A binder for this site on a cupin domain-containing protein from Halobacteria faces a chemically mixed surface. Loops rich in aspartate, glutamate and proline lie beside strands bearing both polar and nonpolar side chains, and any polar group the binder buries must trade water for a new partner.

Target sequence: MPHQYTITQIRDLDREEAPKSGTAYGDLTAELGCTEIALRIWFLEPGDEITYHRETEQEELYYVIDGPGQMRIEGEAIEVPEDSVVRVPPESARQVFNDSPEGIHTWLIAGAPKDESEAEYIEL

Starting nanobody (VHH): QVKLEESGGGSVQTGGSLRLTCAASGRTSDIVIMGWFRQAPGKEREFVSGIGWESGYTGYADSVKGRFTISRDNAKNTVDLQMNSLKPEDTAIYYCAALVRRIEGGRAVKYDYWGQGTQVTVSS

A model of the two together, with the target as the first chain:
Amino acid sequence: MPHQYTITQIRDLDREEAPKSGTAYGDLTAELGCTEIALRIWFLEPGDEITYHRETEQEELYYVIDGPGQMRIEGEAIEVPEDSVVRVPPESARQVFNDSPEGIHTWLIAGAPKDESEAEYIEL
Amino acid sequence: QVKLEESGGGSVQTGGSLRLTCAASGRTSDIVIMGWFRQAPGKEREFVSGIGWESGYTGYADSVKGRFTISRDNAKNTVDLQMNSLKPEDTAIYYCAALVRRIEGGRAVKYDYWGQGTQVTVSS
Repeated sequence: MPHQYTITQIRDLDREEAPKSGTAYGDLTAELGCTEIALRIWFLEPGDEITYHRETEQEELYYVIDGPGQMRIEGEAIEVPEDSVVRVPPESARQVFNDSPEGIHTWLIAGAPKDESEAEYIEL
Repeated sequence: QVKLEESGGGSVQTGGSLRLTCAASGRTSDIVIMGWFRQAPGKEREFVSGIGWESGYTGYADSVKGRFTISRDNAKNTVDLQMNSLKPEDTAIYYCAALVRRIEGGRAVKYDYWGQGTQVTVSS
């Protein structure tokens, strides 16, 4: 049926490691069968990051579930209060990181379009 | 490798103050977080305070909030812990720690480095 839906619980997701950063994530895009939206949940231990980059097409929403989180946007490090959502347009360089001494930061990150964007990695 | 050397430990009476310093040397360019842990006799090592090296974000154990202040000097590769209003319960060996993040073989790898420890004794 074309009107089906999918439910998953985050605790049931397998965790994977990002190839460059080693940071743990759950792939909700694949688990939910998303066609238009990239969706991942990220678990940043102290010292972890998502690689600093911009996108050619993908607009992204960053939701910090367990925080406060830390982002770098266009070179500026900012603290993002727990339970906040940040929109980042494709051209803005962005990164999440955790250089807090203890605690895991948990981020839900969505982006669209899922397939028609490429990351441009930027040296800090 | 990173070497950490603590100084400033000693004996004080309840209500007194001490300032600990940790100096980092060696391959320090990849330090992400520095901080302090402590271990009282017969107890497990516990987190005291830490600071993000680039961001300056700080964290404190609940037992020391409002009494201890951590600071860094990136030019000198040092971290200080100002300990005020000391209590007998603060008696412990204090260890400096550094978290280093390094790229090896195209992947991020994290390392923990520890100092030798410095004794802090707070008498009634």

All structures and binding effects here are computed, and none is measured. Numbering runs sequentially along each chain, not by an antibody scheme. Each round modifies the best design so far, the incumbent, and is compared with it.

## Round 1

With S55G, L99Y and G106D, predicted affinity falls sharply. In the starting binder, Ser55 in CDR2 hydrogen-bonds to target Asp99, and Leu99 in CDR3 rests against target Pro46. The variant cannot be placed reliably, so the cause is unresolved, and the starting design stays.

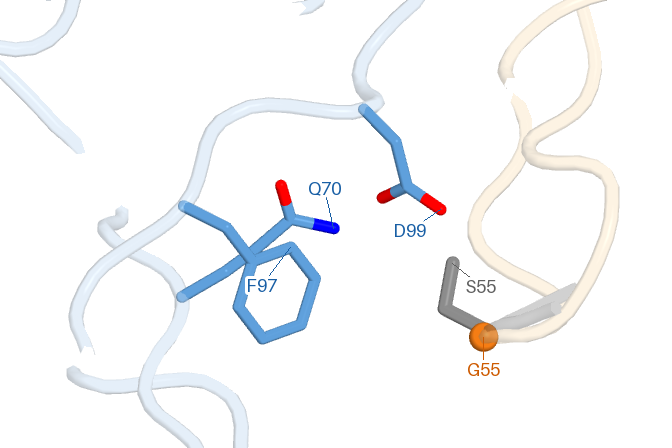
S55G, overlaid on the earlier pose, with the old residue gray, the new one orange and target Gln70, Phe97 and Asp99 blue. The close-ups each come from a single predicted structure, whose polar contacts are dashed; the text counts only contacts that most of the models share.

## Round 2

D30S, Y57R and V109I make the design more likely to bind, by the model, and are carried forward. Tyr57 in CDR2 lies against target Gln70 and Glu79, whereas Arg57 hydrogen-bonds to target Ser100, His105 and the backbone of Pro68 and Gly69. Its reach and multiple donors probably explain the gain, since neither of the other positions makes steady contact.

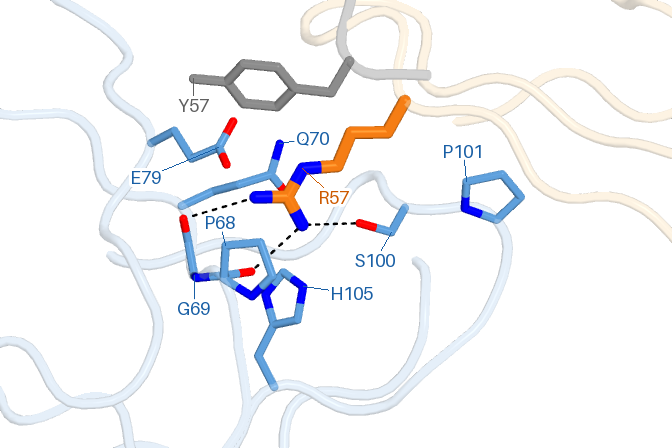
Y57R beside target Pro68, Gly69, Gln70, Ser100 and His105.

## Round 3

The R57F, G105M variant is far inferior by the score and is discarded. Phe57 covers target Pro68, Gln70, Glu79 and Ser100 but cannot supply arginine's hydrogen bonds, the likely cost. Met105 in CDR3 only grazes target Lys20.

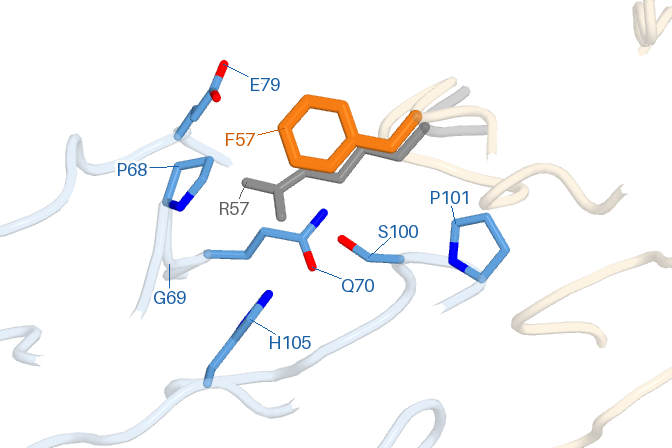
R57F beside target Pro68, Gln70, Glu79 and Ser100.

## Round 4

After R57N and T58A, predicted affinity falls, and the incumbent stands. Asn57 is polar but apparently too short to reach arginine's partners, and merely brushes the target. Binder position 58 stays at the margin of target Pro101.

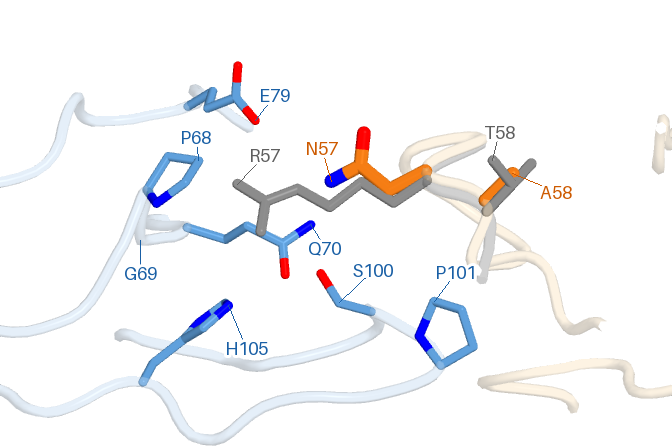
R57N and T58A near target Gln70, Glu79, Ser100 and Pro101.

## Round 5

G52N with R107I is inferior by the score and is dropped. Asn52 in CDR2 gains a hydrogen bond to the backbone of target Asp99, but Ile107 in CDR3 forfeits a salt bridge to target Asp48. The pose also shifts, separating binder Glu54 from target Arg72. The lost ion pairs may outweigh the new contacts.

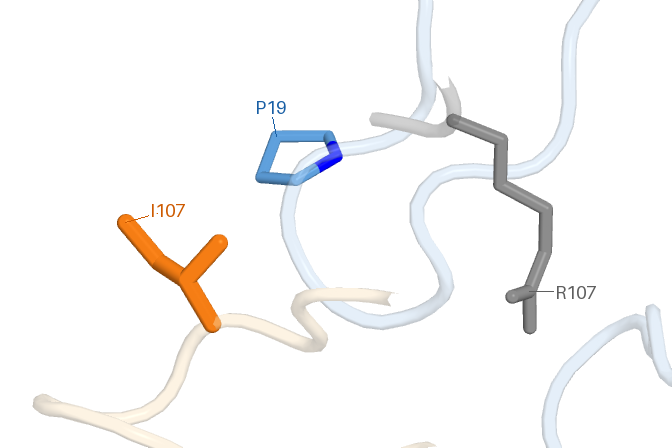
R107I near target Pro19, with the old binder overlaid on the new pose.

## Round 6

G50H and S55I leave the design much less likely to bind, by the model, and neither is kept. Ile55 trades serine's side-chain hydrogen bonds for packing against target Gln70, Ala77, Ile78 and Asp99. His50 presses on target Pro101, which glycine scarcely reaches, and binder Arg57 loses two of its anchors, the hydrogen bonds to target Pro68 and Ser100. Added bulk may unseat CDR2.

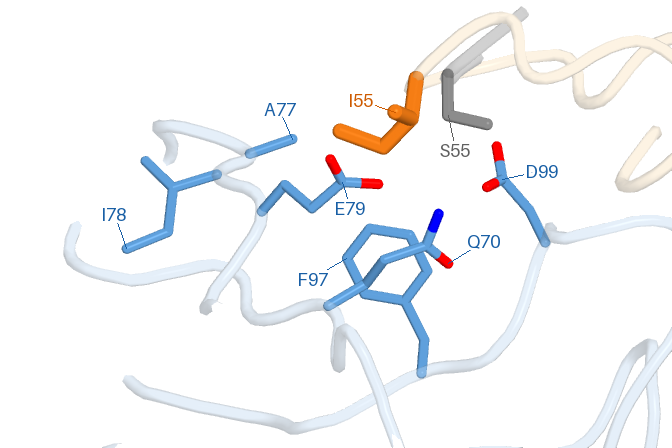
S55I beside target Gln70, Ala77, Ile78 and Asp99.

## Round 7

With G59N and K110R, predicted affinity falls, so the incumbent remains. Both residues gain contacts: Asn59 meets target Pro101, and Arg110 forms salt bridges with target Glu45 and Asp48. Binder Tyr60 loses its backbone hydrogen bond to target Glu102, but the contacts otherwise leave the decline unexplained.

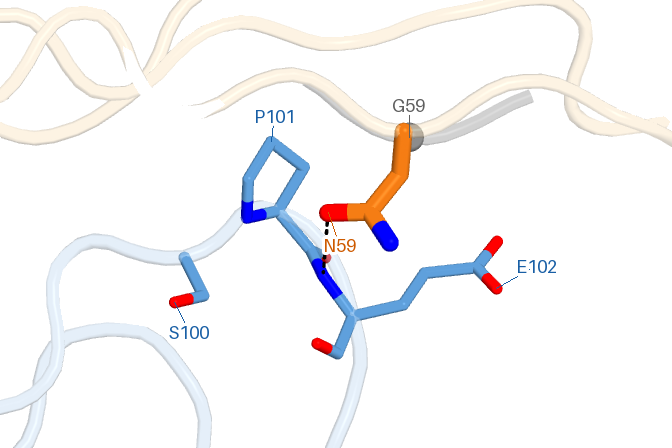
G59N beside target Ser100, Pro101 and Glu102.

## Round 8

The combination of S55A, R57Y and G105V is far inferior by the score and is rejected. It removes the serine hydroxyl that bonds to target Gln70 and Asp99, together with the hydrogen-bond network of binder Arg57. These losses plausibly matter, but no dependable structure emerges to show the new contacts.

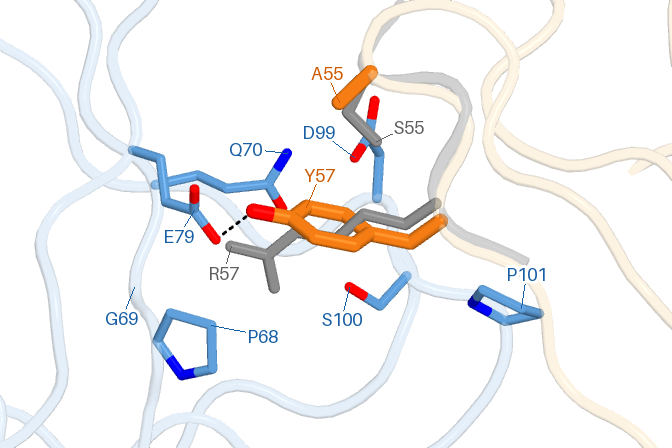
R57Y and S55A with target Pro68, Gln70, Asp99 and Ser100.

## Round 9

On substitution with I103R and D112Y, predicted affinity rises, giving a new incumbent. Arg103 only skims target Lys20, and Tyr112 has no stable contact. Elsewhere in CDR3, however, Arg101, Ala108 and Lys110 gain hydrogen bonds to the backbone of target Gly47, Lys20 and Pro46, respectively. The benefit may be indirect, through loop conformation or a more positive charge facing an acidic site.

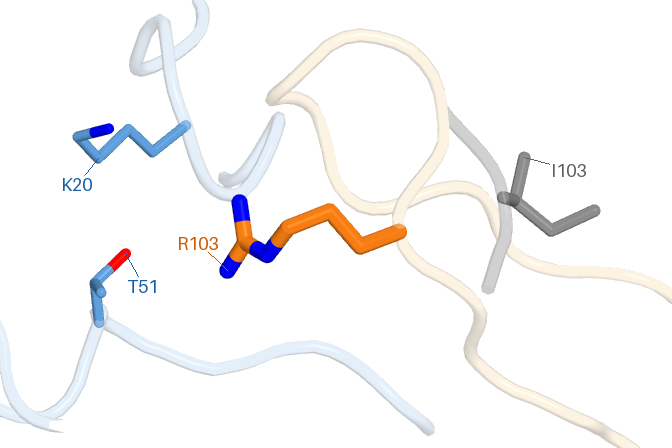
I103R near target Lys20 and Thr51, with the old binder overlaid on the new pose.

## Round 10

S55R and G59A yield a design far less likely to bind, by the model, which is set aside. Arg55 forms a salt bridge with target Asp99, and Ala59 meets target Pro101. Yet serine's hydrogen bonds disappear, as do contacts from binder Val32 and Glu54 to that same aspartate. Complementary charge may not repay the disturbance to its neighbours.

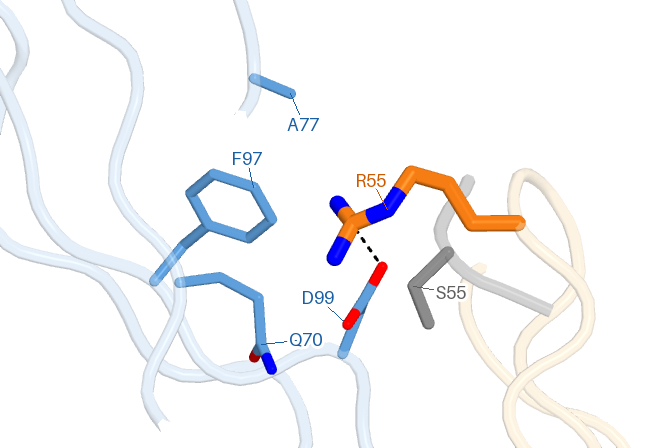
S55R beside target Gln70, Phe97 and Asp99.

## Round 11

With E54D and R101S, predicted affinity falls steeply, and the incumbent holds. Asp54 keeps its charge but, one methylene shorter, loses the salt bridge to target Arg72. Ser101 gives up both the salt bridge to target Glu49 and the hydrogen bond to the Gly47 backbone. Binder Arg103 takes over the Glu49 pairing, evidently without making up the deficit.

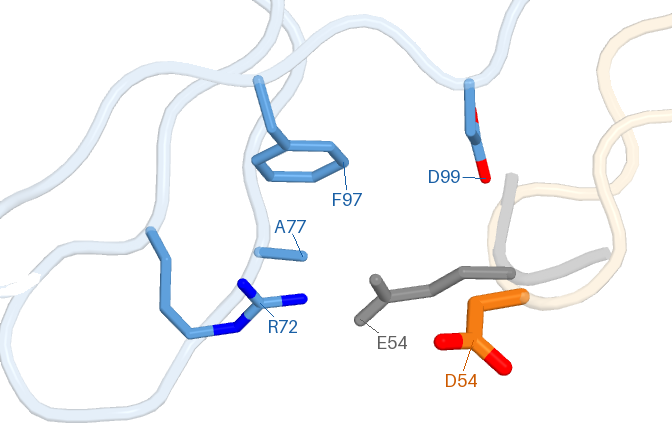
E54D near target Arg72, Ala77 and Asp99.

## Round 12

G50F plus G106Q is markedly inferior by the score and goes no further. Phe50 lies against target Ser100 and Pro101, while Ile33 in CDR1 loses its packing against target Pro46 and Pro101. Gln106 remains peripheral. As with histidine, a large residue at binder position 50 seems to disrupt the surrounding fit.

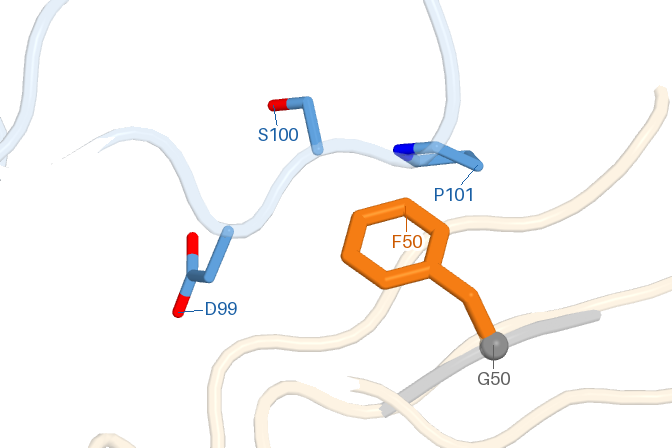
G50F beside target Asp99, Ser100 and Pro101, with the old binder overlaid on the new pose.

## Round 13

W53L and S55L produce a design that is superior by the score and becomes the incumbent. Leu55 gives up hydrogen bonds to target Gln70 and Asp99 and settles across target Gln70, Ala77, Ile78, Glu79 and Phe97. Burial of this partly nonpolar strand surface is the likeliest benefit, as Leu53 makes no lasting contact. Binder Arg101 also gains a salt bridge to target Asp99.

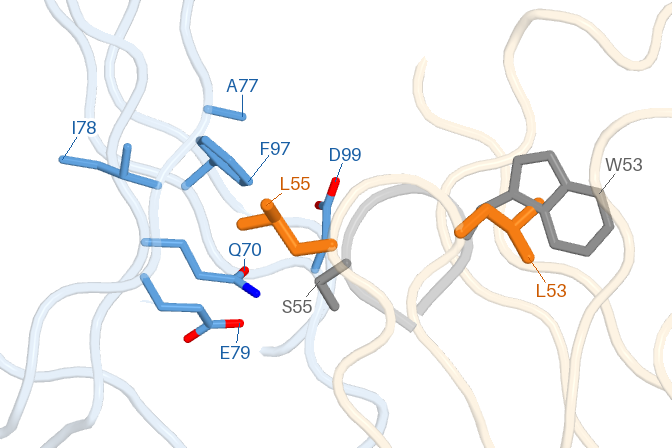
S55L and W53L with target Gln70, Ala77, Ile78, Glu79 and Phe97.

## Round 14

L99F and R103I make the design much less likely to bind, by the model, and are not retained. Phe99 extends leucine's contact with target Gly47 to Pro46, but binder Lys110 loses its hydrogen bond to that proline's backbone. Ile103 removes a positive charge near target Lys20 and Thr51. Either crowding or charge loss could be responsible.

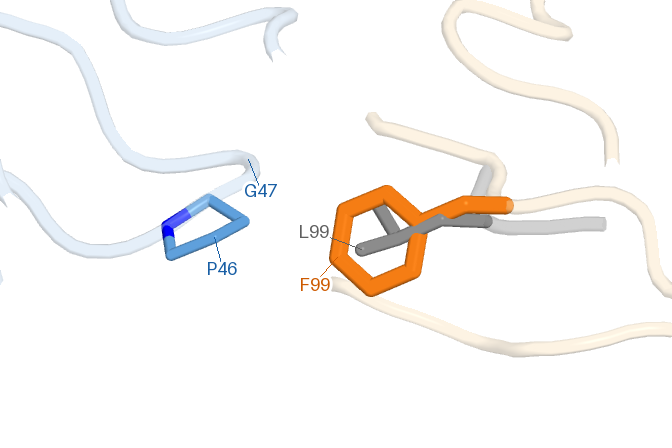
L99F beside target Pro46 and Gly47.

## Round 15

Under G59R and K110Q, predicted affinity falls, leaving the incumbent in place. Arg59 adds packing against target Pro101 and a hydrogen bond to the Glu102 backbone. Gln110 replaces lysine's salt bridge to target Asp48 with a neutral partner's hydrogen bond, which may suit this acidic loop less well.

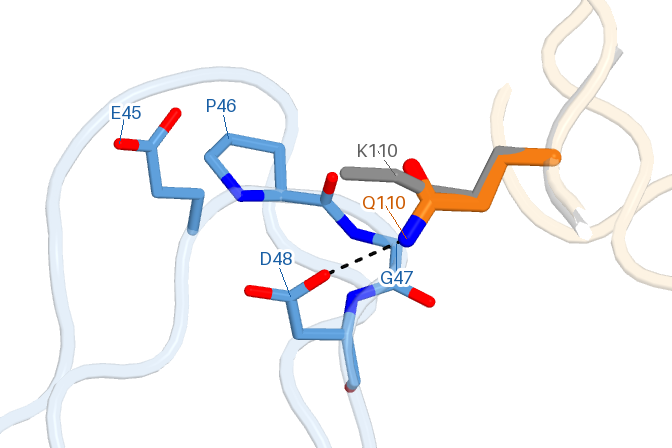
K110Q beside target Glu45, Pro46, Gly47 and Asp48.

## Round 16

The G52D, R101G variant is far inferior by the score and is discarded. Its placement is too uncertain to interpret. Judging from the incumbent, Gly101 removes salt bridges to target Glu49 and Asp99, while Asp52 would bring a repelling charge close to the latter.

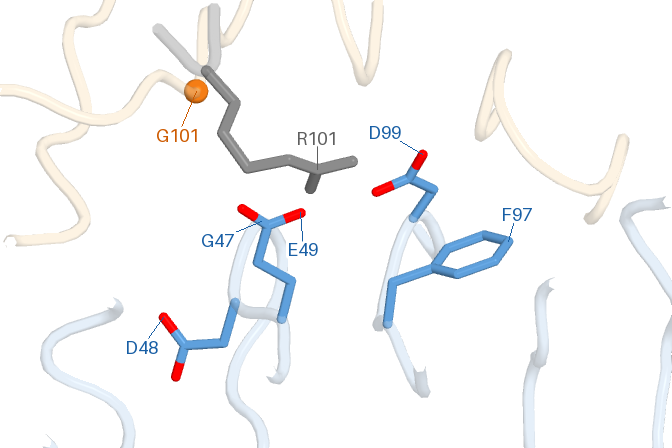
R101G, overlaid on the earlier pose, near target Gly47, Glu49 and Asp99.

## Round 17

With R57W and R101M, predicted affinity falls greatly, and both are dropped. Trp57 spreads over target Pro68, Gly69, Gln70 and their neighbours, but lacks arginine's hydrogen bonds and its salt bridge to target Glu79. Met101 hardly engages target Gly47 or Glu49. Nonpolar bulk appears a poor replacement for these charged interactions.

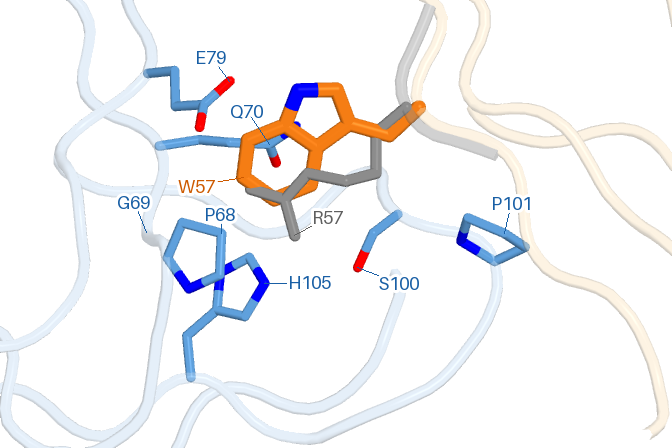
R57W beside target Pro68, Gly69, Gln70, Glu79 and His105.

## Round 18

R57M and L99Y give a design less likely to bind, by the model, so the incumbent stays. Met57 still lies along target Pro68, Glu79 and Ser100, without the polar bonds. Tyr99 contacts target Pro46 instead of Gly47, and binder Lys110 loses its hydrogen bond there, as it does with Phe99. This recurrence suggests interference from the aromatic ring.

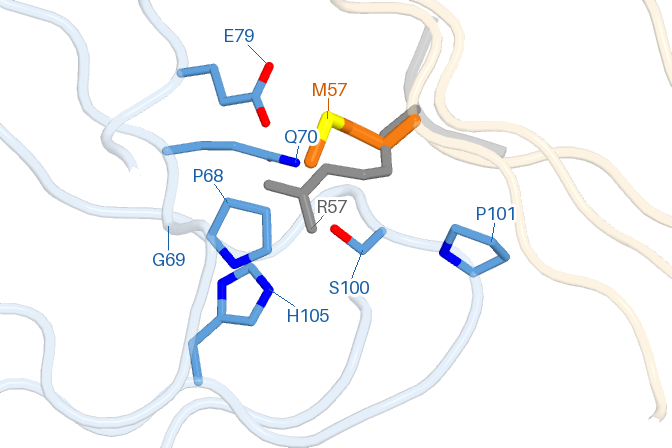
R57M beside target Pro68, Glu79 and Ser100.

## The resulting design

The best design overall comes from round 13 and carries D30S, W53L, S55L, Y57R, I103R, V109I and D112Y. It is far superior to the start by the score, and its interface is predicted with confidence.

Final sequence: QVKLEESGGGSVQTGGSLRLTCAASGRTSSIVIMGWFRQAPGKEREFVSGIGLELGRTGYADSVKGRFTISRDNAKNTVDLQMNSLKPEDTAIYYCAALVRRREGGRAIKYYYWGQGTQVTVSS

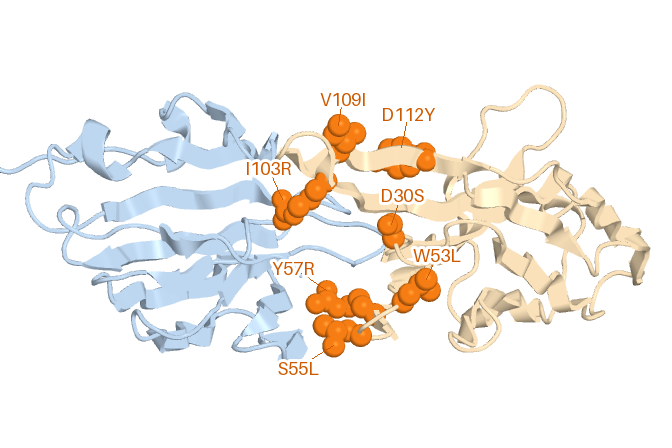
The final complex, with the target pale blue, the binder pale orange and side chains that differ from the start as orange spheres.

## What the target favors

Because substitutions come in groups, preferences at single positions are inferences. The predictions favor long, positive side chains that engage both target carboxylates and target backbone: binder Arg57 with Glu79 and Pro68, binder Arg101 with Glu49, Asp99 and Gly47, and binder Lys110 with Asp48 and Pro46. They also favor glutamate at binder position 54, long enough to reach target Arg72, and leucine at 55, against target Ala77, Ile78 and Phe97.

Around these, binder Val32, Ile33, Phe47 and Leu99 provide nonpolar packing on the target's loops, while the backbones of binder Tyr60 and Ala108 bond to target Glu102 and Lys20.

The predictions disfavor neutral replacements for binder Arg57, Arg101 or Lys110, aromatic rings at binder position 99, and side chains in place of the CDR2 glycines at 50, 52 and 59. An added contact often accompanies lower predicted affinity when established contacts nearby are lost.